Biochemist: The target is a HIT family protein from Candidatus Saccharibacteria bacterium oral taxon 488: MAVLDKNQCYLGKSFITLRQHKETLSDLDEVDWAELYQVIRQLEQAVKEAFGADVCNWECLMNNAVKAGQPTHVHWHLYPRYLGGATFAGEEFPDPKWPRHLEDAVHMVGDEIFREIMQALRSRLAGD

The starting binder is a nanobody, numbered sequentially rather than by an antibody scheme: QVQLVESGGGLVQPRGSLRLSCAASGFDLRDYLVSWYRQAPGKEREMVSTIDYFGNYKNYSDSVKGRFTISRDNAKNTVYLHMNSLKPEDTAVYYCNAIGPDDYPWGQGTQVTVSS

Here is the predicted structure of the unmutated complex.
């Protein structure tokens, strides 16, 4: 399942989570990895087509759940990257530190633009 | 201080109904996608339903489609699972999970038991 991140410091920044709850990557079976493969393939294509992403960075981080005393849950972050930044729905999404990651950056968009980003991605995921 | 608290579980007869609540404290649920999971004895925790930030997109597992309805009330900082036409197979501990930019808080769970 792909989820659009409320923080759009990178246009199309998203997460992926699996249908089954798994606490660590070593707990994933072949069905889980096949689900992940399909979602990654579709979501990478969608951000490239919808927004012109030049590359997609991925990370899988569990440490905040442990810090909070909560069970970990396997998920992946997608960071679409833009060599010259991106523009969407009349709003600019700069990538000014490329190739470095934007530490602590926040870019909240209004609900209308957020829904437009979601729709641009969902229409391409549903079209596959 | 971040907490999710599930409530509304209990013992119910087949074909009965229950409403589960997931109330958030210490954070604003508006910034989170919310899922209900369940775990039956001897099984892995599985997703039941998910609701997006605005309540416009809702997803259901095949086993609950048409019987369960997820909804959110962001003003009350709460998500609901309305469960109708309950079956013995729905017996499980039900957990809510909030999916945010930097964290994935879980509730402690509420038991639902459907007697045969």
């Amino acid at each position: 399942m792909a989820v659009l991140d409320k923080n759009q410091c990178y246009l199309g920044k998203s997460f992926i989570t699996l249908r089954q709850h798994k606490e660590t990557l070593s707990d994933l079976d072949e069905v889980d990895w096949a689900e992940l493969y399909q979602v990654i393939r579709q979501l990478e294509q969608a951000v490239k087509e919808a927004f012109g992403a030049d590359v997609c960075n991925w990370e899988c981080l569990m440490n905040n759940a442990v810090k909070a005393g909560q069970p970990t849950h396997v998920h992946w972050h997608l960071y679409p990257r833009y060599l010259g930044g991106a523009t969407f729905a009349g709003e600019e999404f700069p990538d000014p530190k490329w190739p470095r990651h934007l530490e602590d950056a926040v870019h909240m968009v209004g609900d209308e633009i957020f829904r437009e980003i979601m729709q641009a991605l969902r229409s391409r995921l549903a079209g596959d | 201080q971040v907490q999710l608290v599930e409530s509304g579980g209990g013992l119910v007869q087949p074909r009965g109904s229950l409403r589960l609540s997931c109330a958030a404290s210490g954070f604003d649920l508006r910034d989170y996608l919310v899922s209900w999971y369940r775990q039956a004895p001897g099984k892995e925790r599985e997703m039941v339903s998910t609701i997006d930030y605005f309540g416009n997109y809702k997803n259901y597992s095949d086993s609950v489609k048409g019987r369960f309805t997820i909804s959110r009330d962001n003003a009350k900082n709460t998500v609901y699972l309305h469960m109708n036409s309950l079956k013995p197979e729905d017996t499980a501990v039900y957990y809510c999970n909030a999916i945010g930019p930097d964290d994935y808080p879980w509730g402690q769970g509420t038991q639902v038991t459907v007697s045969s």

Where does it sit?

Structural biologist: Its CDR2 lies against the target's V3 and the helix running through D111 to R122. CDR3 meets the target's F15, H73 and H75, while the framework lies along the R19 to K22 loop. All structures and binding effects here are predictions from modelled interfaces, not measurements.

Biochemist: In CDR2, Y53 touches the target's V3, K6 and F114 and hydrogen-bonds to the L4 backbone; Y57 rests on R122. Is Y53G with Y57F expected to increase affinity?

Structural biologist: No, a decrease is expected, with no reliable pose. Glycine removes an entire ring and both changes remove a hydroxyl, so either could contribute.

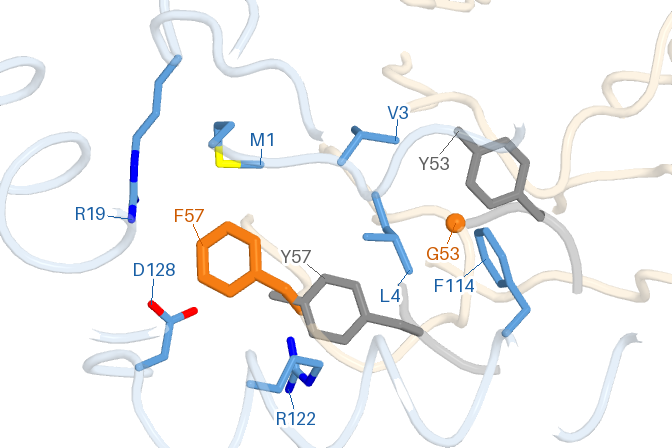
Y53G and Y57F near target V3, L4, F114 and R122, with old side chains gray, new ones orange and target residues blue. Only one of the repeated predictions is pictured each time, with dashes for its possible hydrogen bonds; only those that persist from model to model count as bonds in the text.

Biochemist: In CDR3, I99 packs against the target's F15, G100 and P101 graze it, and Y104 lies on H73 and H75. Would I99A, G100L, P101A and Y104R give a firmer hold?

Structural biologist: No, a looser one is predicted, and the placement is uncertain. Replacing glycine and proline together may disturb the loop's shape.

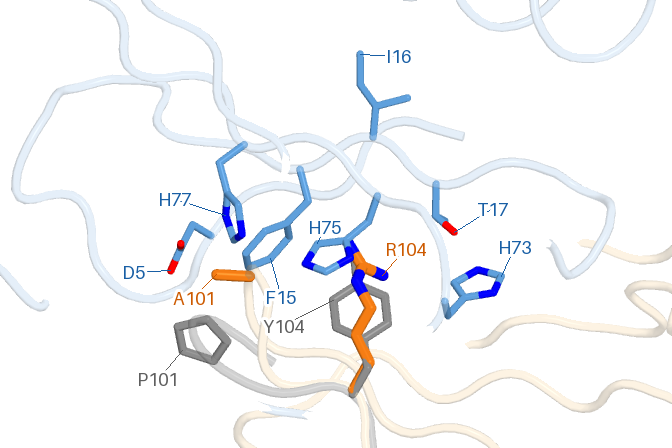
Y104R and P101A, laid onto the earlier pose, near target F15, H73 and H75.

Biochemist: T50 touches the target's M1, and Y53 sits against V3 and F114. Would skipping T50V with Y53D mean missing a better binder?

Structural biologist: No, predicted binding declines, and no convincing pose emerges. A short, charged aspartate probably substitutes poorly for a ring between hydrophobic neighbours.

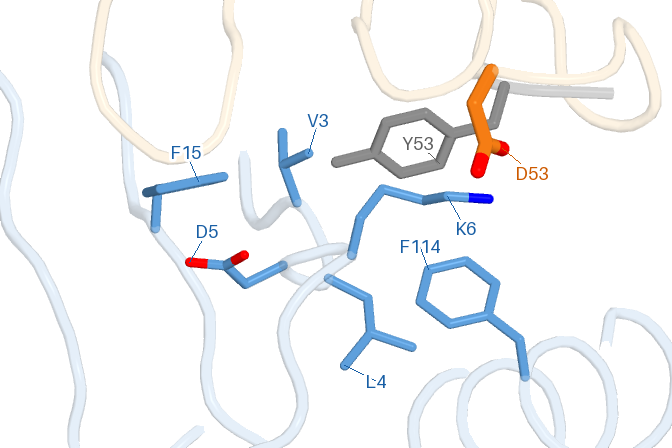
Y53D, laid onto the earlier pose, near target V3, K6 and F114.

Biochemist: D52 brushes the target's M118, while F54 lies across D111, F114, R115 and M118. Does the D52T, F54Y variant bind more tightly than the starting design?

Structural biologist: Less tightly, by prediction. Its pose is too uncertain for the contacts to explain why.

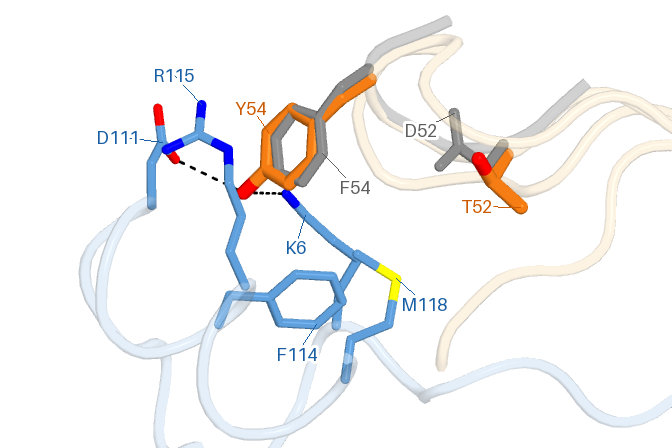
F54Y and D52T near target D111, F114, R115 and M118.

Biochemist: D52 only skims that target methionine, and N56 skims R115. Might D52E with N56D be expected to bind more poorly?

Structural biologist: No, it should bind better, and it becomes the current lead. E52 packs against M118 and D56 forms a salt bridge with R115. Extra reach and a complementary charge plausibly both help.

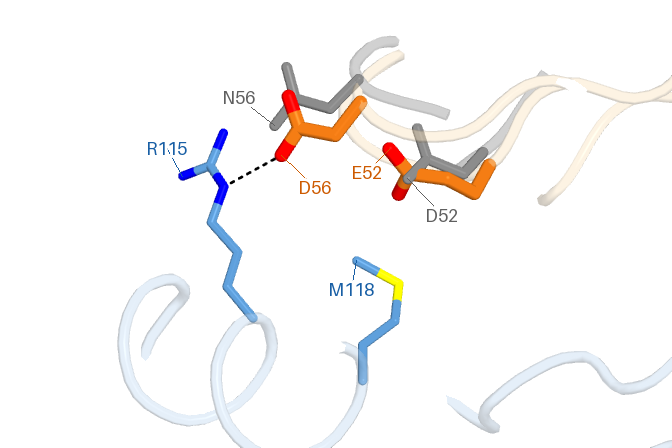
D52E and N56D beside target R115 and M118.

Biochemist: D31 and N59 lightly touch the target's K6 and R19, respectively. Y57 now contacts M118, Q119 and R122, and Y104 covers H73 and H75. How would you characterise D31G, Y57F, N59S and Y104W?

Structural biologist: Unfavourable: predicted binding suffers. W104 adds the target's F15 and T17, but F57 loses the Q119 hydrogen bond and M118 contact, and framework contacts with L18, H21 and K22 go. Those losses may outweigh the larger ring.

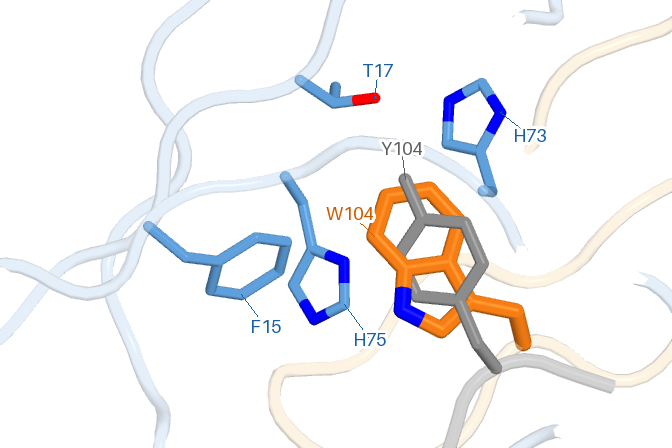
Y104W among target F15, T17, H73 and H75.

Biochemist: D56 pairs with the target's R115, I99 and G100 meet F15, and Y104 retains its histidine contacts. Are D56E, I99A, G100N and Y104R expected to raise affinity?

Structural biologist: No, little change is expected, so the lead stays. E56 keeps the salt bridge, A99 only grazes F15, and R104 hydrogen-bonds to H75. Gains and losses may cancel.

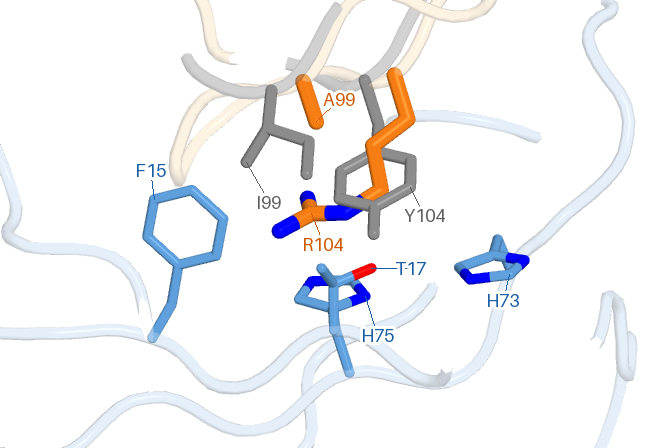
Y104R and I99A near target F15, H73 and H75.

Biochemist: P101 just reaches the target's D5 and F15. With only P101A and Y104R, again replacing the ring on H73 and H75, would the binder hold more firmly?

Structural biologist: Yes, more firmly in the prediction, making this the current lead. A101 settles against F15, while R104 touches H73 and hydrogen-bonds to T17 and the L18 backbone. Both changes were in the unsuccessful CDR3 variant with G100L, so their value seems to depend on their neighbours.

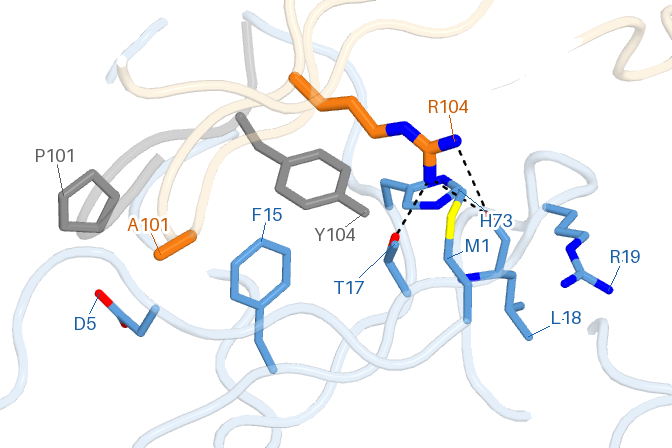
Y104R and P101A near target F15, T17, L18 and H73.

Biochemist: R30, in CDR1, grazes the target's K6, and A101 rests on F15. If I leave out R30K with A101L, do I miss a better binder?

Structural biologist: No, modelled binding declines. K30 makes no lasting contact, L101 meets the target's N7 instead of F15, and R104 loses H73, although D31 gains a salt bridge to K6. Leucine may be too bulky for alanine's spot.

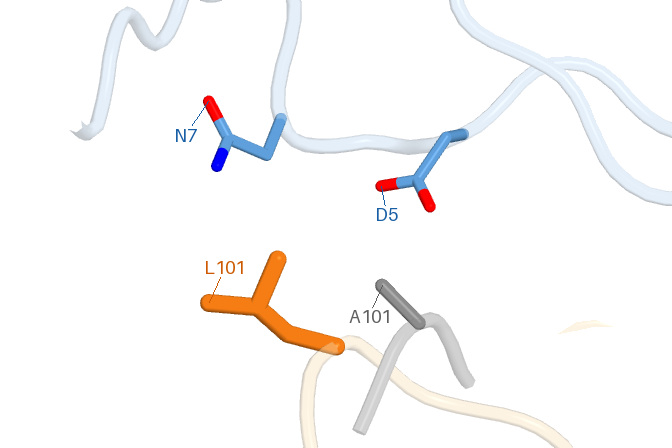
A101L near target D5 and N7, with the old binder laid onto the new pose.

Biochemist: R30 brushes the target's K6, Y57 lies on M118 and R122, D102 brushes H77, and R104 bonds to T17 and L18. Does the R30Y, Y57L, D102E, R104S variant bind more tightly than the current lead?

Structural biologist: No, it is predicted to bind less tightly. Y30 hydrogen-bonds to the target's D111, but L57 hardly reaches R122 and S104 loses steady contact. E102 bonds through its backbone to N64, yet approaches the like-charged D5. Lost contacts and repulsion could both matter.

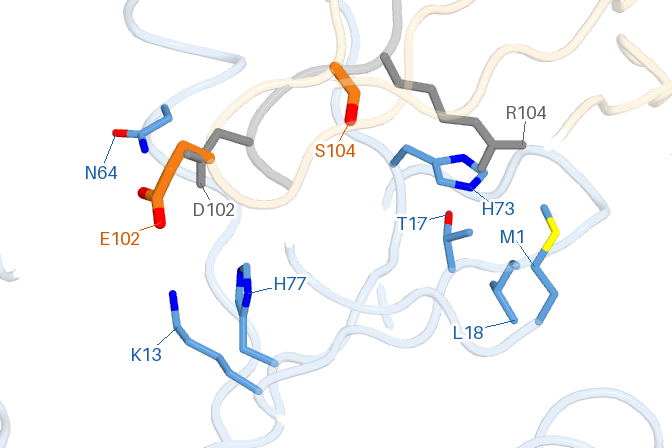
R104S and D102E near target T17, L18, N64 and H77.

Biochemist: F54 spans the target's helix from D111 to M118, and Y57 continues to R122. Might F54Y with Y57H bind more poorly?

Structural biologist: No, binding should be similar, and the lead stands. Y54 keeps its packing and hydrogen-bonds to D111. H57 hydrogen-bonds to R122 but leaves M118, and E52 gains a salt bridge to R122. New polar contacts evidently need not bring a net gain.

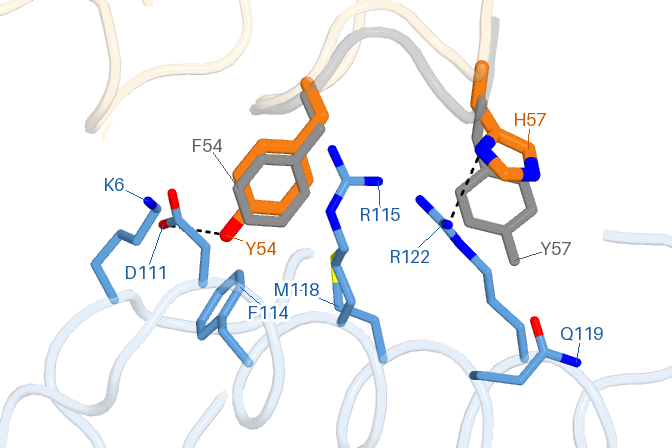
F54Y and Y57H along target D111, F114, M118 and R122.

Biochemist: L33, in CDR1, packs against the target's V3, and D56 pairs with R115. What is the effect of L33E with D56Y?

Structural biologist: Strongly unfavourable in the prediction, with no dependable pose. The changes put a charge beside a hydrophobic valine and remove the acid that paired with R115; either could be costly.

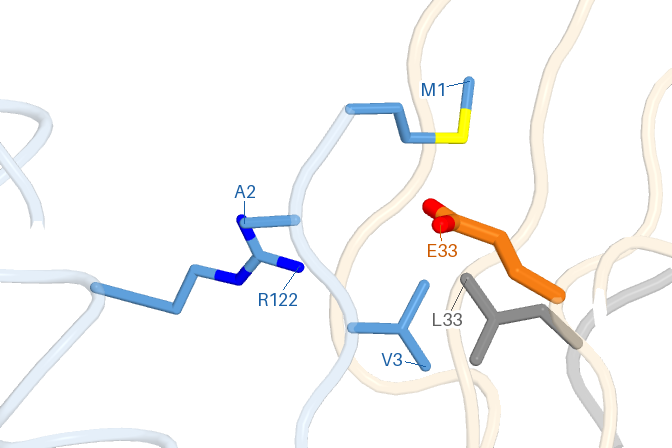
L33E near target M1, A2 and V3.

Biochemist: L33 touches the target's V3, I99 and G100 meet F15, and R104 contacts T17, L18 and H73. Are L33N, I99A, G100N and R104M expected to increase affinity?

Structural biologist: Yes, an increase is expected, and this becomes the current lead. N33 keeps V3 and A99 keeps F15, though A101 loosens from it. M104 packs against F15 and H75, while framework Y37 shifts from the target's R19 to H21 and hydrogen-bonds to H73. Flexible, nonpolar methionine plausibly suits those rings, but no change is tested alone.

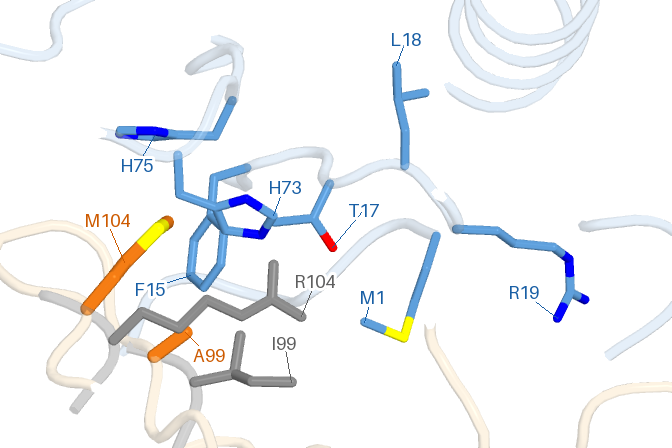
R104M and I99A near target F15, T17, H73 and H75.

Biochemist: N33 sits on the target's V3, and Y57 on M118 and R122. Would N33P with Y57F tighten the grip?

Structural biologist: No, the predicted grip is far weaker. P33 still touches V3, but F57 and E52 both lose M118, even as E52 pairs with R122. That lost packing, or backbone strain from proline, could be responsible.

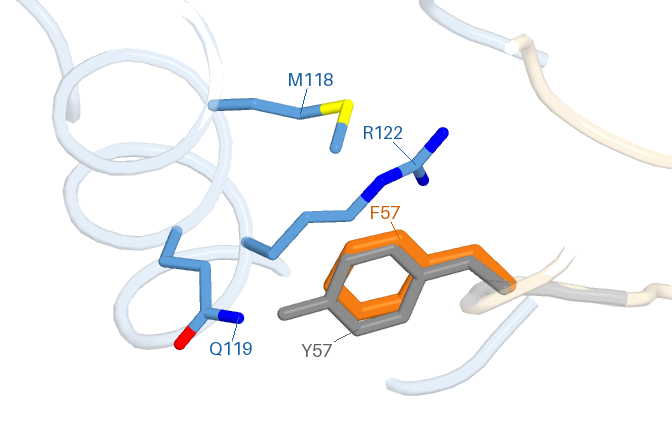
Y57F beside target M118, Q119 and R122.

Biochemist: Y53 and F54 share the target's F114, N59 grazes R19 and D128, and A101 grazes D5, F15 and H77. Would omitting Y53D, F54L, N59M and A101I cost me a better binder?

Structural biologist: No, predicted binding falls sharply, and the pose changes. D53 pairs with the target's K6, L54 keeps only D111 and F114, M59 makes no stable contact, and I101 lands on A2, V3, L4, L121 and L125. Losing both rings probably helps unseat the binder.

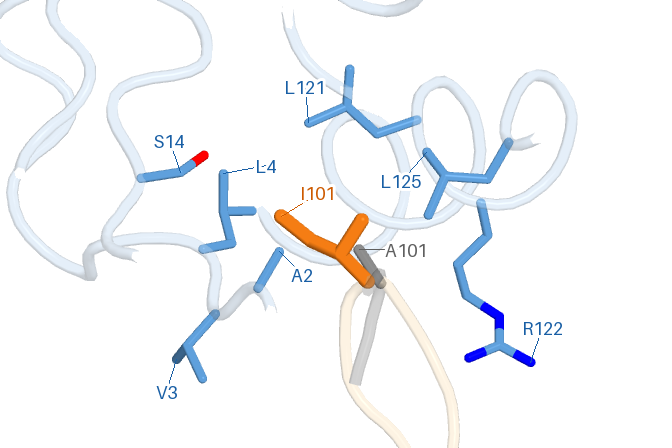
A101I near target V3, L4, L121 and L125, with the old binder laid onto the new pose.

Biochemist: D28 and D103 have no steady contacts, R30 skims the target's K6, and T50 touches M1. Does the D28A, R30S, T50S, D103S variant bind more tightly?

Structural biologist: Yes, more tightly by prediction, so it is the current lead. The changed positions keep much the same contacts, and framework M47 gains the target's M1. The smaller S50 may make room, but the contacts explain little.

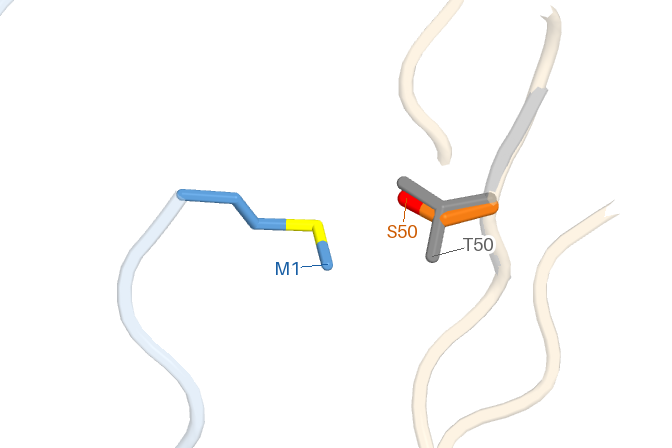
T50S beside target M1.

Biochemist: Y57 still lies on the target's M118 and R122, and A101 lightly meets D5, F15 and H77. Might Y57W with A101V bind more poorly?

Structural biologist: Yes, poorer binding is expected. W57 adds the target's Q119, while V101 presses against D5. A larger nonpolar group beside that acid may fit badly, though tryptophan could share the blame.

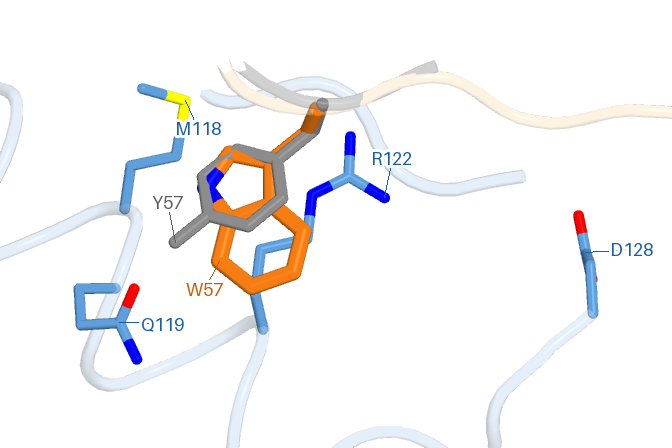
Y57W near target M118, Q119 and R122.

Biochemist: Which design comes out best overall?

Structural biologist: The current lead, carrying D28A, R30S, L33N, T50S, D52E, N56D, I99A, G100N, P101A, D103S and Y104M. It has a confidently modelled interface and is predicted to bind far better than the start: QVQLVESGGGLVQPRGSLRLSCAASGFALSDYNVSWYRQAPGKEREMVSSIEYFGDYKNYSDSVKGRFTISRDNAKNTVYLHMNSLKPEDTAVYYCNAANADSMPWGQGTQVTVSS

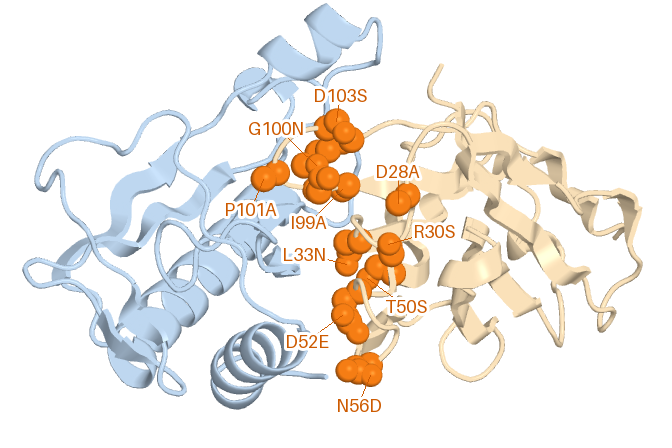
The final complex, with the target pale blue, the binder pale orange and side chains that differ from the start as orange spheres.

Biochemist: What does this target want from a binder?

Structural biologist: In CDR2, the predictions favour aromatic rings at 53 and 54, against the target's V3, F114 and surrounding helix, with glutamate at 52 reaching M118 and an acid at 56 facing R115. Tyrosine at 57 covers M118 and R122; histidine is tolerated there alongside F54Y.

In CDR3, they favour alanines at 99 and 101 near the target's F15, and methionine at 104 against F15, H73 and H75. Asparagine or leucine at 33 covers V3, and serine at 50 meets M1. Framework Y37, R45, M47 and W106 hold the target's R19, H21 and Q70 to H73 throughout the gain from start to finish, partly through backbone hydrogen bonds.

The predictions argue against removing the ring at 53, enlarging alanine 101, putting glutamate or proline at 33, or placing phenylalanine, leucine or tryptophan at 57. Every variant combines several changes, so these preferences are inferences from combinations.